Researcher: The target is a VapC family toxin from a type II toxin-antitoxin system of Acidimicrobiia. The site is a largely helical surface, and the binder is a nanobody, numbered sequentially along its chain.

Target sequence: MNVLLDTNVLLRLVSDSDTINDSFKRDVEAGLDSGDVAVSAVTFMETTRLHHHRRIDLGCHPATWRRERLRSGLREIPIDGNLAVESVLLMNSGFHRDPADQLIVATAMRTGMDLATFDSAIHDWASRTHLIALRDPTR

Starting nanobody: EVQLVESGGGLVQAGGSLGLSCSASGLTVSTYRNGWYRQAPGKQREFVARITVTGSTKYADTVKGRFTISRDNAKNTVYLQMNSLKPEDTAVYYCSSVKGLLPTYWGQGTLVTVSS

The predicted pose of the binder on its target:
């Protein structure tokens, strides 16, 4: 497995959500040992914003929360200037989503990782363009 | 209620050996990734060793060849054997247990002091 998690999938894994298939959870467990499970750095911006605005409760300081996810084996893919440009240029292929989604999808393209997401708009776009591979967390 | 209780810490001479134990209750260690971390005064908690559900191990470079992590599933206990101890190994040692990306369980820690 070589998978990039979107923010929603990460949060559901952290909460052991029943919406994620048990086979996917086992694959993540194995991938955490080998560095094959990653998030974009933008995911920690998103979880921090949600926590700050009281939309979720991380249960500790966001910097501590991030550090603990990385200690569990989660890999963080940094955002650089080239990735930032590439994320906006996804609009040329019809991807008109918010900046966080653009950065996450651009990260999947650069790294060749499968993107794990529940987002139907990302699924539809990927089906049309074949620019990224997806991993369905329900299967 | 989950509890991880470390034991076996103490004072030891440089070059000596010490074995730490982490006794778990409220979880089954065989289904968790188990680890040891340490924190020296004024420093951040740092990784020492971990053992996975399948028994695969990993060590920090500073302890490779000197420390061994192991697990006894029947006793629900994780161990850290520390050999060839150095003064820089002085720290509070914490055991941890985590499944997937769920929050990590931590013990209260046991102090290891290595004297020169």
């Amino acid at each position: 497995m070589n998978v990039l998690l979107d923010t929603n999938v990460l949060l559901r894994l952290v909460s052991d959500s029943d919406t994620i298939n048990d086979s996917f959870k086992r694959d993540v467990e194995a991938g955490l040992d080998s560095g094959d499970v990653a998030v974009s750095a933008v995911t920690f911006m998103e979880t921090t914003r949600l926590h700050h605005h009281r939309r979720i409760d991380l249960g500790c300081h966001p910097a501590t929360w991030r550090r603990e996810r990385l200690r569990s084996g989660l890999r963080e893919i940094p955002i650089d200037g080239n990735l930032a440009v590439e994320s906006v240029l996804l609009m040329n292929s019809g991807f008109h989503r918010d900046p966080a989604d653009q950065l996450i999808v651009a990260t999947a393209m650069r790294t060749g990782m499968d993107l794990a997401t529940f987002d139907s708009a990302i699924h539809d776009w990927a089906s049309r363009t074949h620019l990224i591979a997806l991993r369905d967390p329900t299967r | 209620e989950v509890q991880l209780v470390e034991s076996g810490g103490g004072l030891v001479q440089a070059g000596g050996s010490l074995g730490l134990s982490c006794s778990a209750s409220g979880l089954t260690v065989s289904t968790y990734r188990n680890g040891w971390y340490r924190q020296a005064p004024g420093k951040q908690r740092e990784f020492v060793a971990r053992i996975t559900v399948t028994g695969s191990t990993k060590y920090a470079d500073t302890v490779k060849g000197r420390f061994t992590i192991s697990r006894d599933n029947a006793k629900n206990t994780v161990y850290l054997q520390m050999n060839s101890l150095k003064p820089e190994d002085t720290a509070v040692y914490y055991c941890s247990s985590v499944k997937g990306l769920l929050p990590t369980y931590w013990g209260q820690g046991t102090l290891v002091t290595v004297s020169s």

Modeller: All structures and binding changes here are computed predictions, not laboratory measurements. The starting nanobody has no reliable placement on the toxin.

Researcher: What does p.Leu101Ile, in the binder's CDR3, do?

Modeller: It ranks worse, so Leu101 stays. Isoleucine moves the branch closer to the backbone, but neither design docks convincingly, so contacts cannot explain the difference.

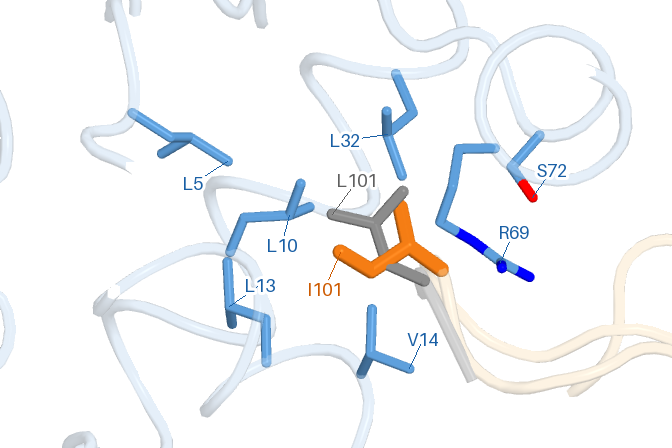
The p.Leu101Ile substitution, old side chain gray and new orange, with target residues including Leu13, Leu32 and Arg69 in blue. Only one of the repeated predictions is pictured each time, with dashes for its possible hydrogen bonds; the text goes by what most predictions agree on, which may be fewer bonds.

Researcher: And p.Arg33Lys, in CDR1?

Modeller: Computed binding goes up, and this mutant becomes the current lead. A defined pose appears, with binder Lys33 forming a salt bridge to target Asp33 and a hydrogen bond to the backbone of target Ser72. The shorter, still positive side chain may fit more easily between them.

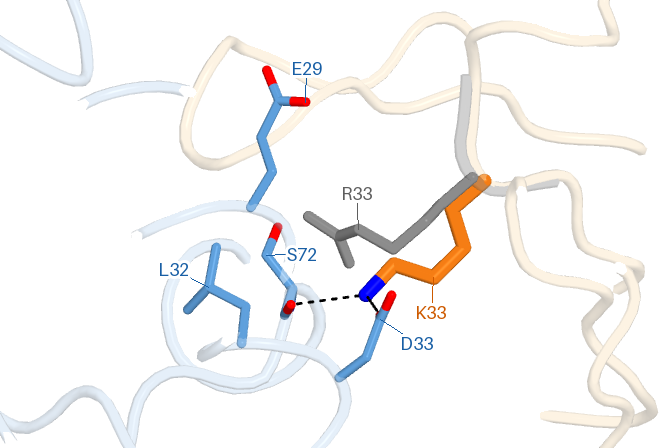
The p.Arg33Lys substitution with target Glu29, Leu32, Asp33 and Ser72.

Researcher: What about p.Lys33Arg together with p.Val53Arg in CDR2?

Modeller: The pair is predicted to be neutral and is not kept. Binder Arg33 retains the bridge to target Asp33, while its hydrogen bond moves from the target's Ser72 backbone to that of Leu32. Binder Val53 has no consistent partner, whereas Arg53 also pairs with target Asp33, without a net gain.

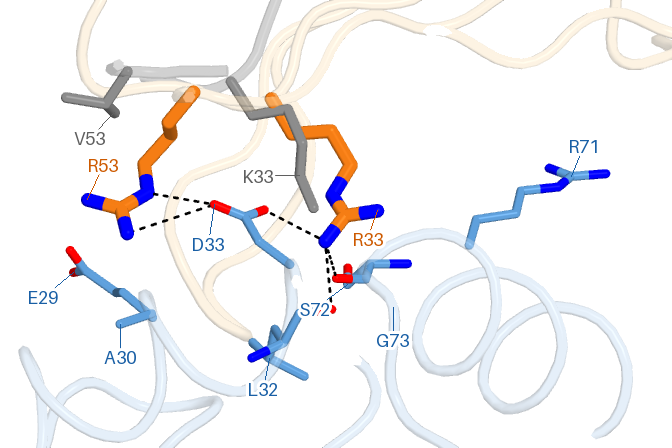
The p.Lys33Arg and p.Val53Arg substitutions with target Leu32, Asp33 and Ser72.

Researcher: How does p.Leu101Phe fare?

Modeller: It is computed to be unfavorable. In the current lead, Leu101 nestles against target Leu13, Leu32 and Leu74. With phenylalanine the placement becomes uncertain, suggesting that this hydrophobic patch is selective about shape.

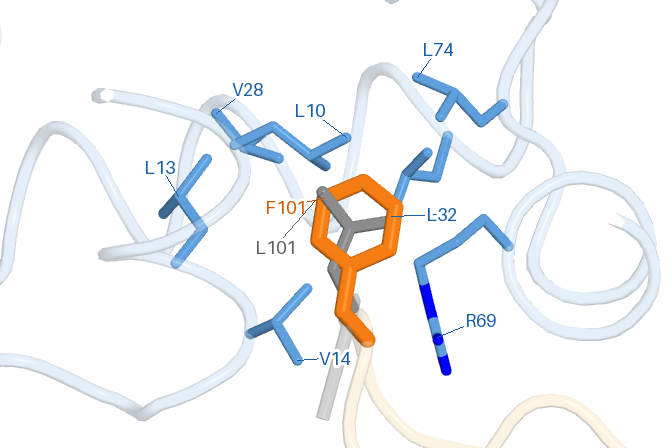
The p.Leu101Phe substitution with target Leu13, Leu32 and Leu74.

Researcher: And next door, p.Gly100Arg?

Modeller: Computed binding goes down sharply. Binder Gly100 only grazes target Glu29, Leu32 and Ser72, and the mutant has no dependable pose. The loop may need glycine's small size or backbone freedom.

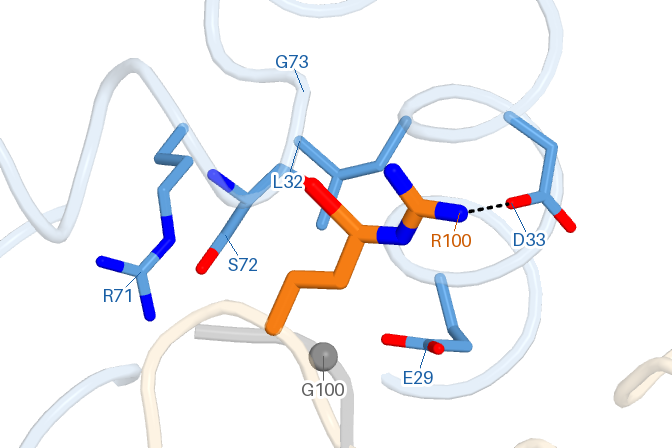
The p.Gly100Arg substitution with target Glu29, Leu32 and Ser72.

Researcher: What happens with p.Leu102Phe, also in CDR3?

Modeller: That mutant ranks far worse. Binder Leu102 rests against target Asp16, while phenylalanine leaves the docking unresolved. A rigid, nonpolar ring is plausibly a poor neighbor for this acidic loop residue.

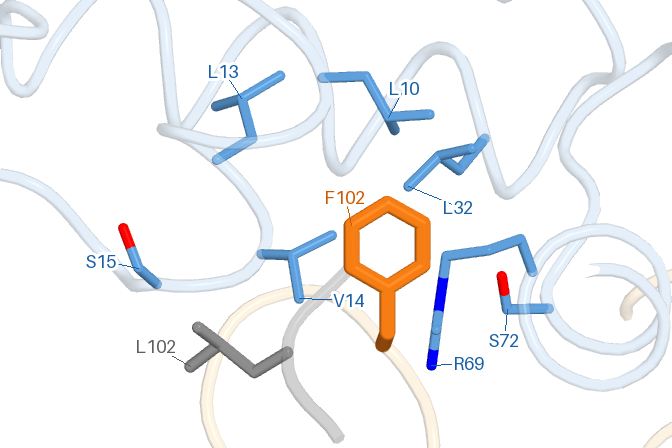
The p.Leu102Phe substitution with target Leu13, Val14 and Ser15.

Researcher: Suppose p.Gly100Met and p.Leu101Ser come together?

Modeller: They are predicted to be strongly deleterious, and no clear pose remains. Methionine adds bulk where there is none, and serine removes the hydrophobic side chain that meets the target's leucines. Either could be responsible.

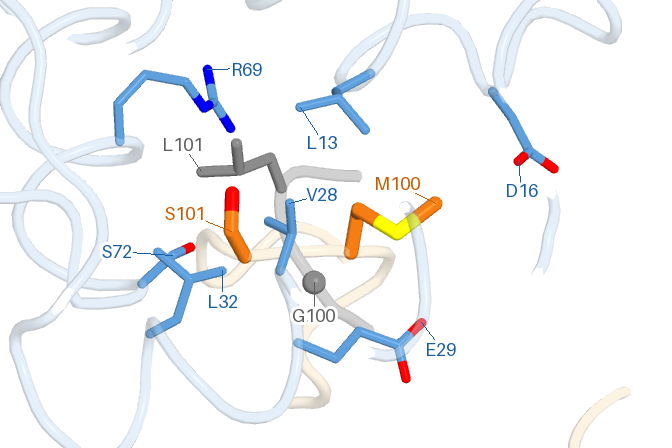
The p.Gly100Met and p.Leu101Ser mutant laid onto the earlier design's pose, with target Leu13, Glu29 and Leu32.

Researcher: What about p.Val53Arg with p.Thr104Ile in CDR3?

Modeller: Computed binding goes up greatly, and both join Lys33 in the current lead. Unlike valine, Arg53 forms a salt bridge, here with target Glu29. Binder position 104 trades a hydrogen bond to target Glu68 for packing against it, and the binder's framework Trp106 gains a hydrogen bond to that glutamate. Isoleucine may free the carboxylate for its new partner, but neither substitution can be credited alone.

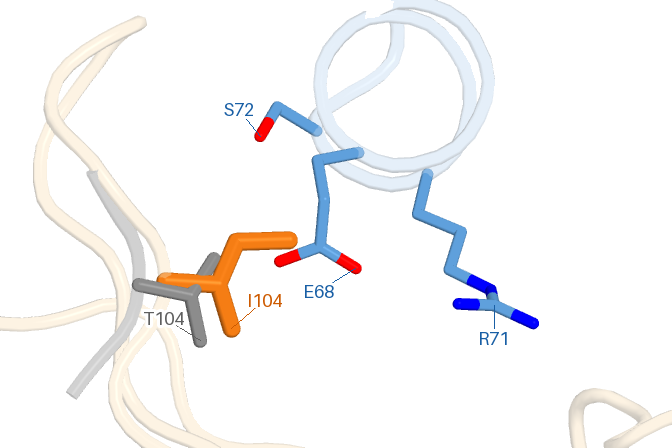
The p.Thr104Ile substitution with target Glu68, Arg71 and Ser72.

Researcher: And p.Arg50Ala in CDR2, combined with p.Leu101Ile?

Modeller: This mutant ranks far worse and cannot be placed with confidence. Alanine removes a positive charge that brushes target Asp33, while isoleucine reshapes the side chain on the target's leucine patch. Isoleucine alone is also unfavorable in the starting design, but the shares of this loss are unknown.

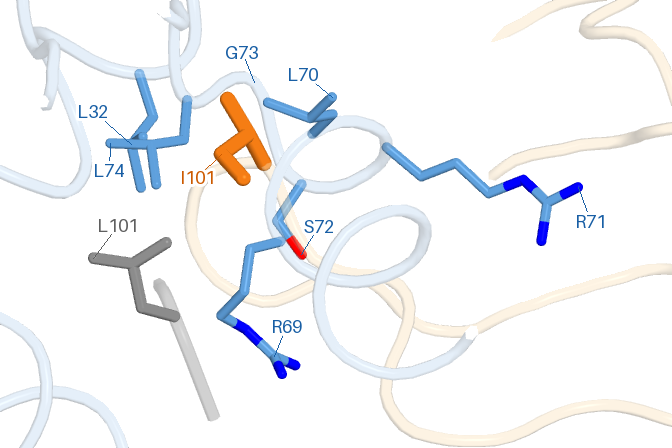
The p.Leu101Ile substitution, with the mutant laid onto the earlier design's pose, and target Leu32, Arg69 and Leu74.

Researcher: What does p.Pro103Thr do in CDR3?

Modeller: It is computed to be highly unfavorable. Binder Pro103 makes only glancing contact with target Val14 and Arg69, yet threonine leaves the pose in doubt. Proline's ring may hold the loop in shape.

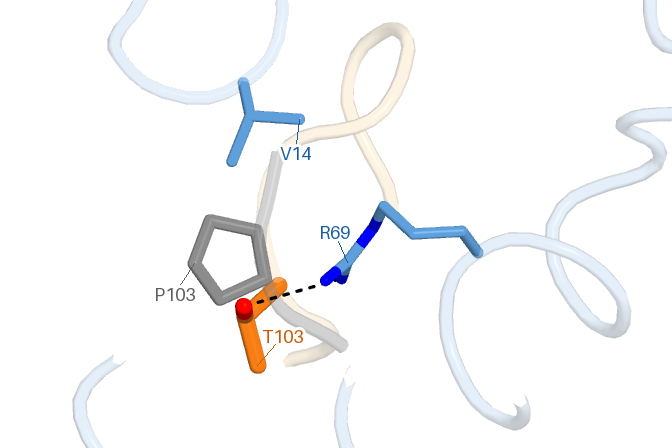
The p.Pro103Thr substitution with target Val14 and Arg69.

Researcher: And p.Pro103Ile?

Modeller: Computed binding goes down steeply, with no trustworthy placement. A hydrophobic side chain does not stand in for proline near target Val14, which fits a backbone role.

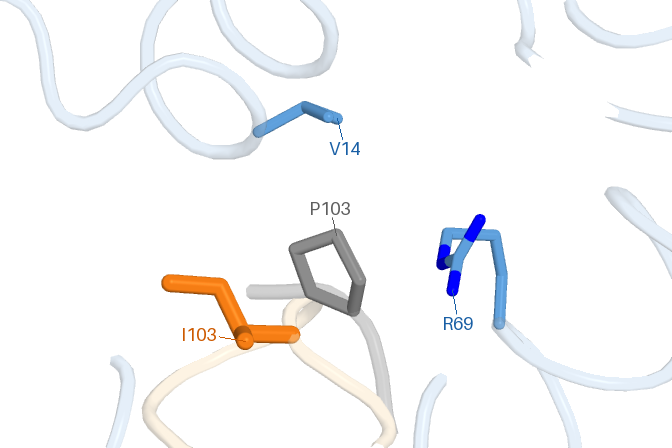
The p.Pro103Ile substitution with target Val14 and Arg69.

Researcher: How about p.Lys33Arg with p.Leu102Lys?

Modeller: They rank about level with the current lead, which stays. Binder Arg33 keeps the links to target Asp33 and Ser72 and adds a hydrogen bond to the target's Leu32 backbone. Binder Lys102 lies against target Asp16 as leucine does, adding a salt bridge, and binder Lys99 settles against target Glu29. The extra contacts bring no predicted gain, perhaps because charged groups pay to shed water.

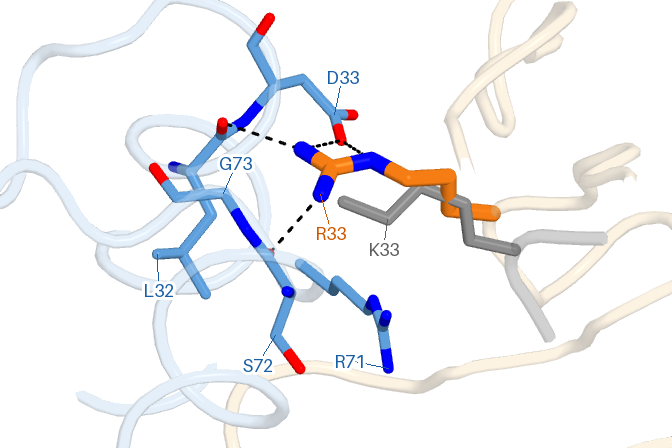
The p.Lys33Arg substitution with target Leu32, Asp33 and Ser72.

Researcher: What of p.Leu102Tyr?

Modeller: It is predicted to be strongly deleterious. Tyrosine preserves the packing against target Asp16 and adds a hydrogen bond to it, so the contacts do not explain the loss. Taken with phenylalanine, it suggests that aromatic bulk fits poorly here.

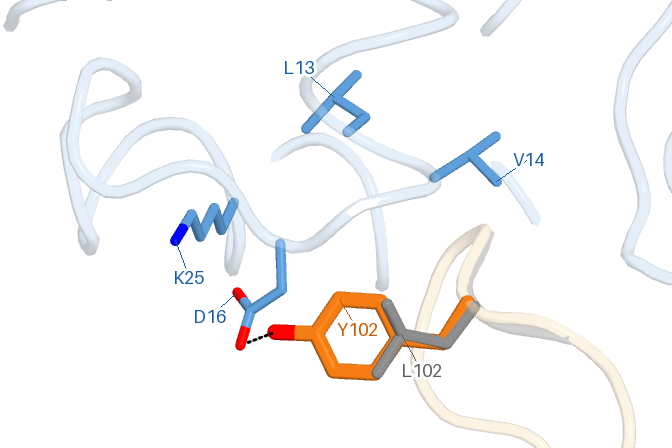
The p.Leu102Tyr substitution with target Val14, Asp16 and Lys25.

Researcher: And p.Pro103Trp?

Modeller: It ranks far worse. Proline's light contact with target Val14 and Arg69 gives way to an uncertain pose. Tryptophan lifts the backbone constraint, as threonine and isoleucine do, and may also crowd the site.

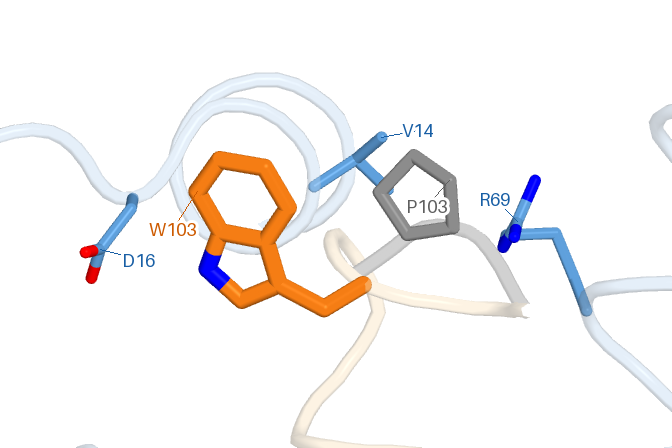
The p.Pro103Trp mutant laid onto the earlier design's pose, with target Val14, Asp16 and Arg69.

Researcher: What about p.Lys99Asn and p.Ile104Arg, both in CDR3?

Modeller: Together they are computed to be very unfavorable, and the docking becomes unreliable. Asparagine removes a charge that skims target Glu29, and arginine replaces the isoleucine lying against target Glu68. Their effects cannot be separated, but offering a positive charge to an acid guarantees nothing.

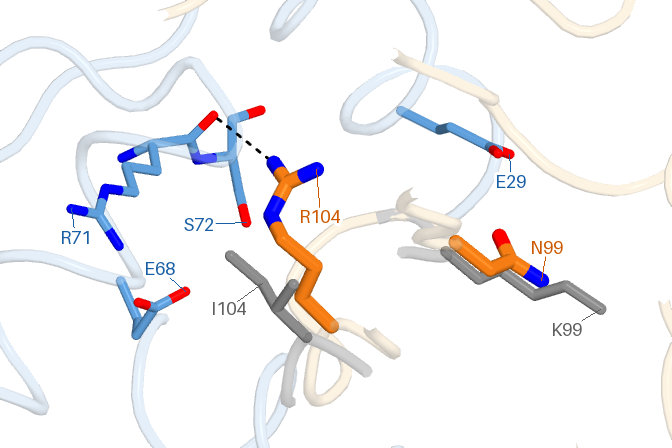
The p.Lys99Asn and p.Ile104Arg substitutions with target Glu29, Glu68 and Arg71.

Researcher: How does p.Leu102Gln fare?

Modeller: It is predicted to be beneficial and enters the current lead. Glutamine packs against target Asp16 as leucine does, while binder Leu101 gains a backbone hydrogen bond to target Arg69. A flexible, polar side chain may suit the acidic neighbor and let the loop settle.

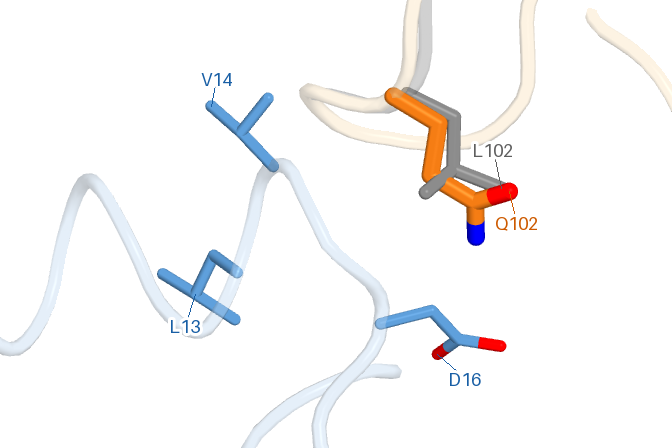
The p.Leu102Gln substitution with target Leu13, Val14 and Asp16.

Researcher: Which design is best overall?

Modeller: The one carrying p.Arg33Lys, p.Val53Arg, p.Leu102Gln and p.Thr104Ile. It ranks far better than the start and has a confidently predicted interface.

Its sequence: EVQLVESGGGLVQAGGSLGLSCSASGLTVSTYKNGWYRQAPGKQREFVARITRTGSTKYADTVKGRFTISRDNAKNTVYLQMNSLKPEDTAVYYCSSVKGLQPIYWGQGTLVTVSS

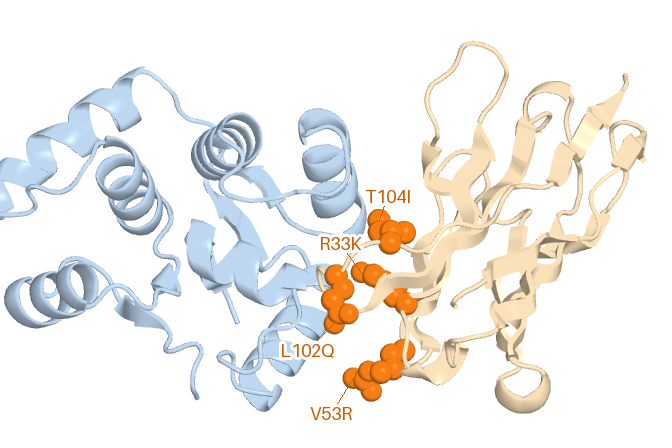
The whole final complex, target pale blue and binder pale orange, with side chains that differ from the start as orange spheres.

Researcher: So what does this target want from a binder?

Modeller: The predictions favor a hydrophobic center with charged partners around it. Binder Leu101 meets target Leu13, Leu32 and Leu74, while binder Lys33 and Arg53 pair with target Asp33 and Glu29. Lysine outranks arginine at binder position 33 when compared alone, though arginine is tolerated in combinations. Binder Thr52 also rests against target Asp33.

Along the target's Glu68 and Arg71, the favored design uses Ile104 and the framework aromatics Tyr37 and Trp106, although Ile104 and Arg53 are supported only as a pair. Beside target Asp16, the predictions prefer flexible, polar glutamine at binder position 102.

They disfavor aromatic rings at binder positions 101 and 102, isoleucine at 101, bulk in place of Gly100, and replacing Pro103. Those last two residues hardly contact the target, but may shape the loop that does.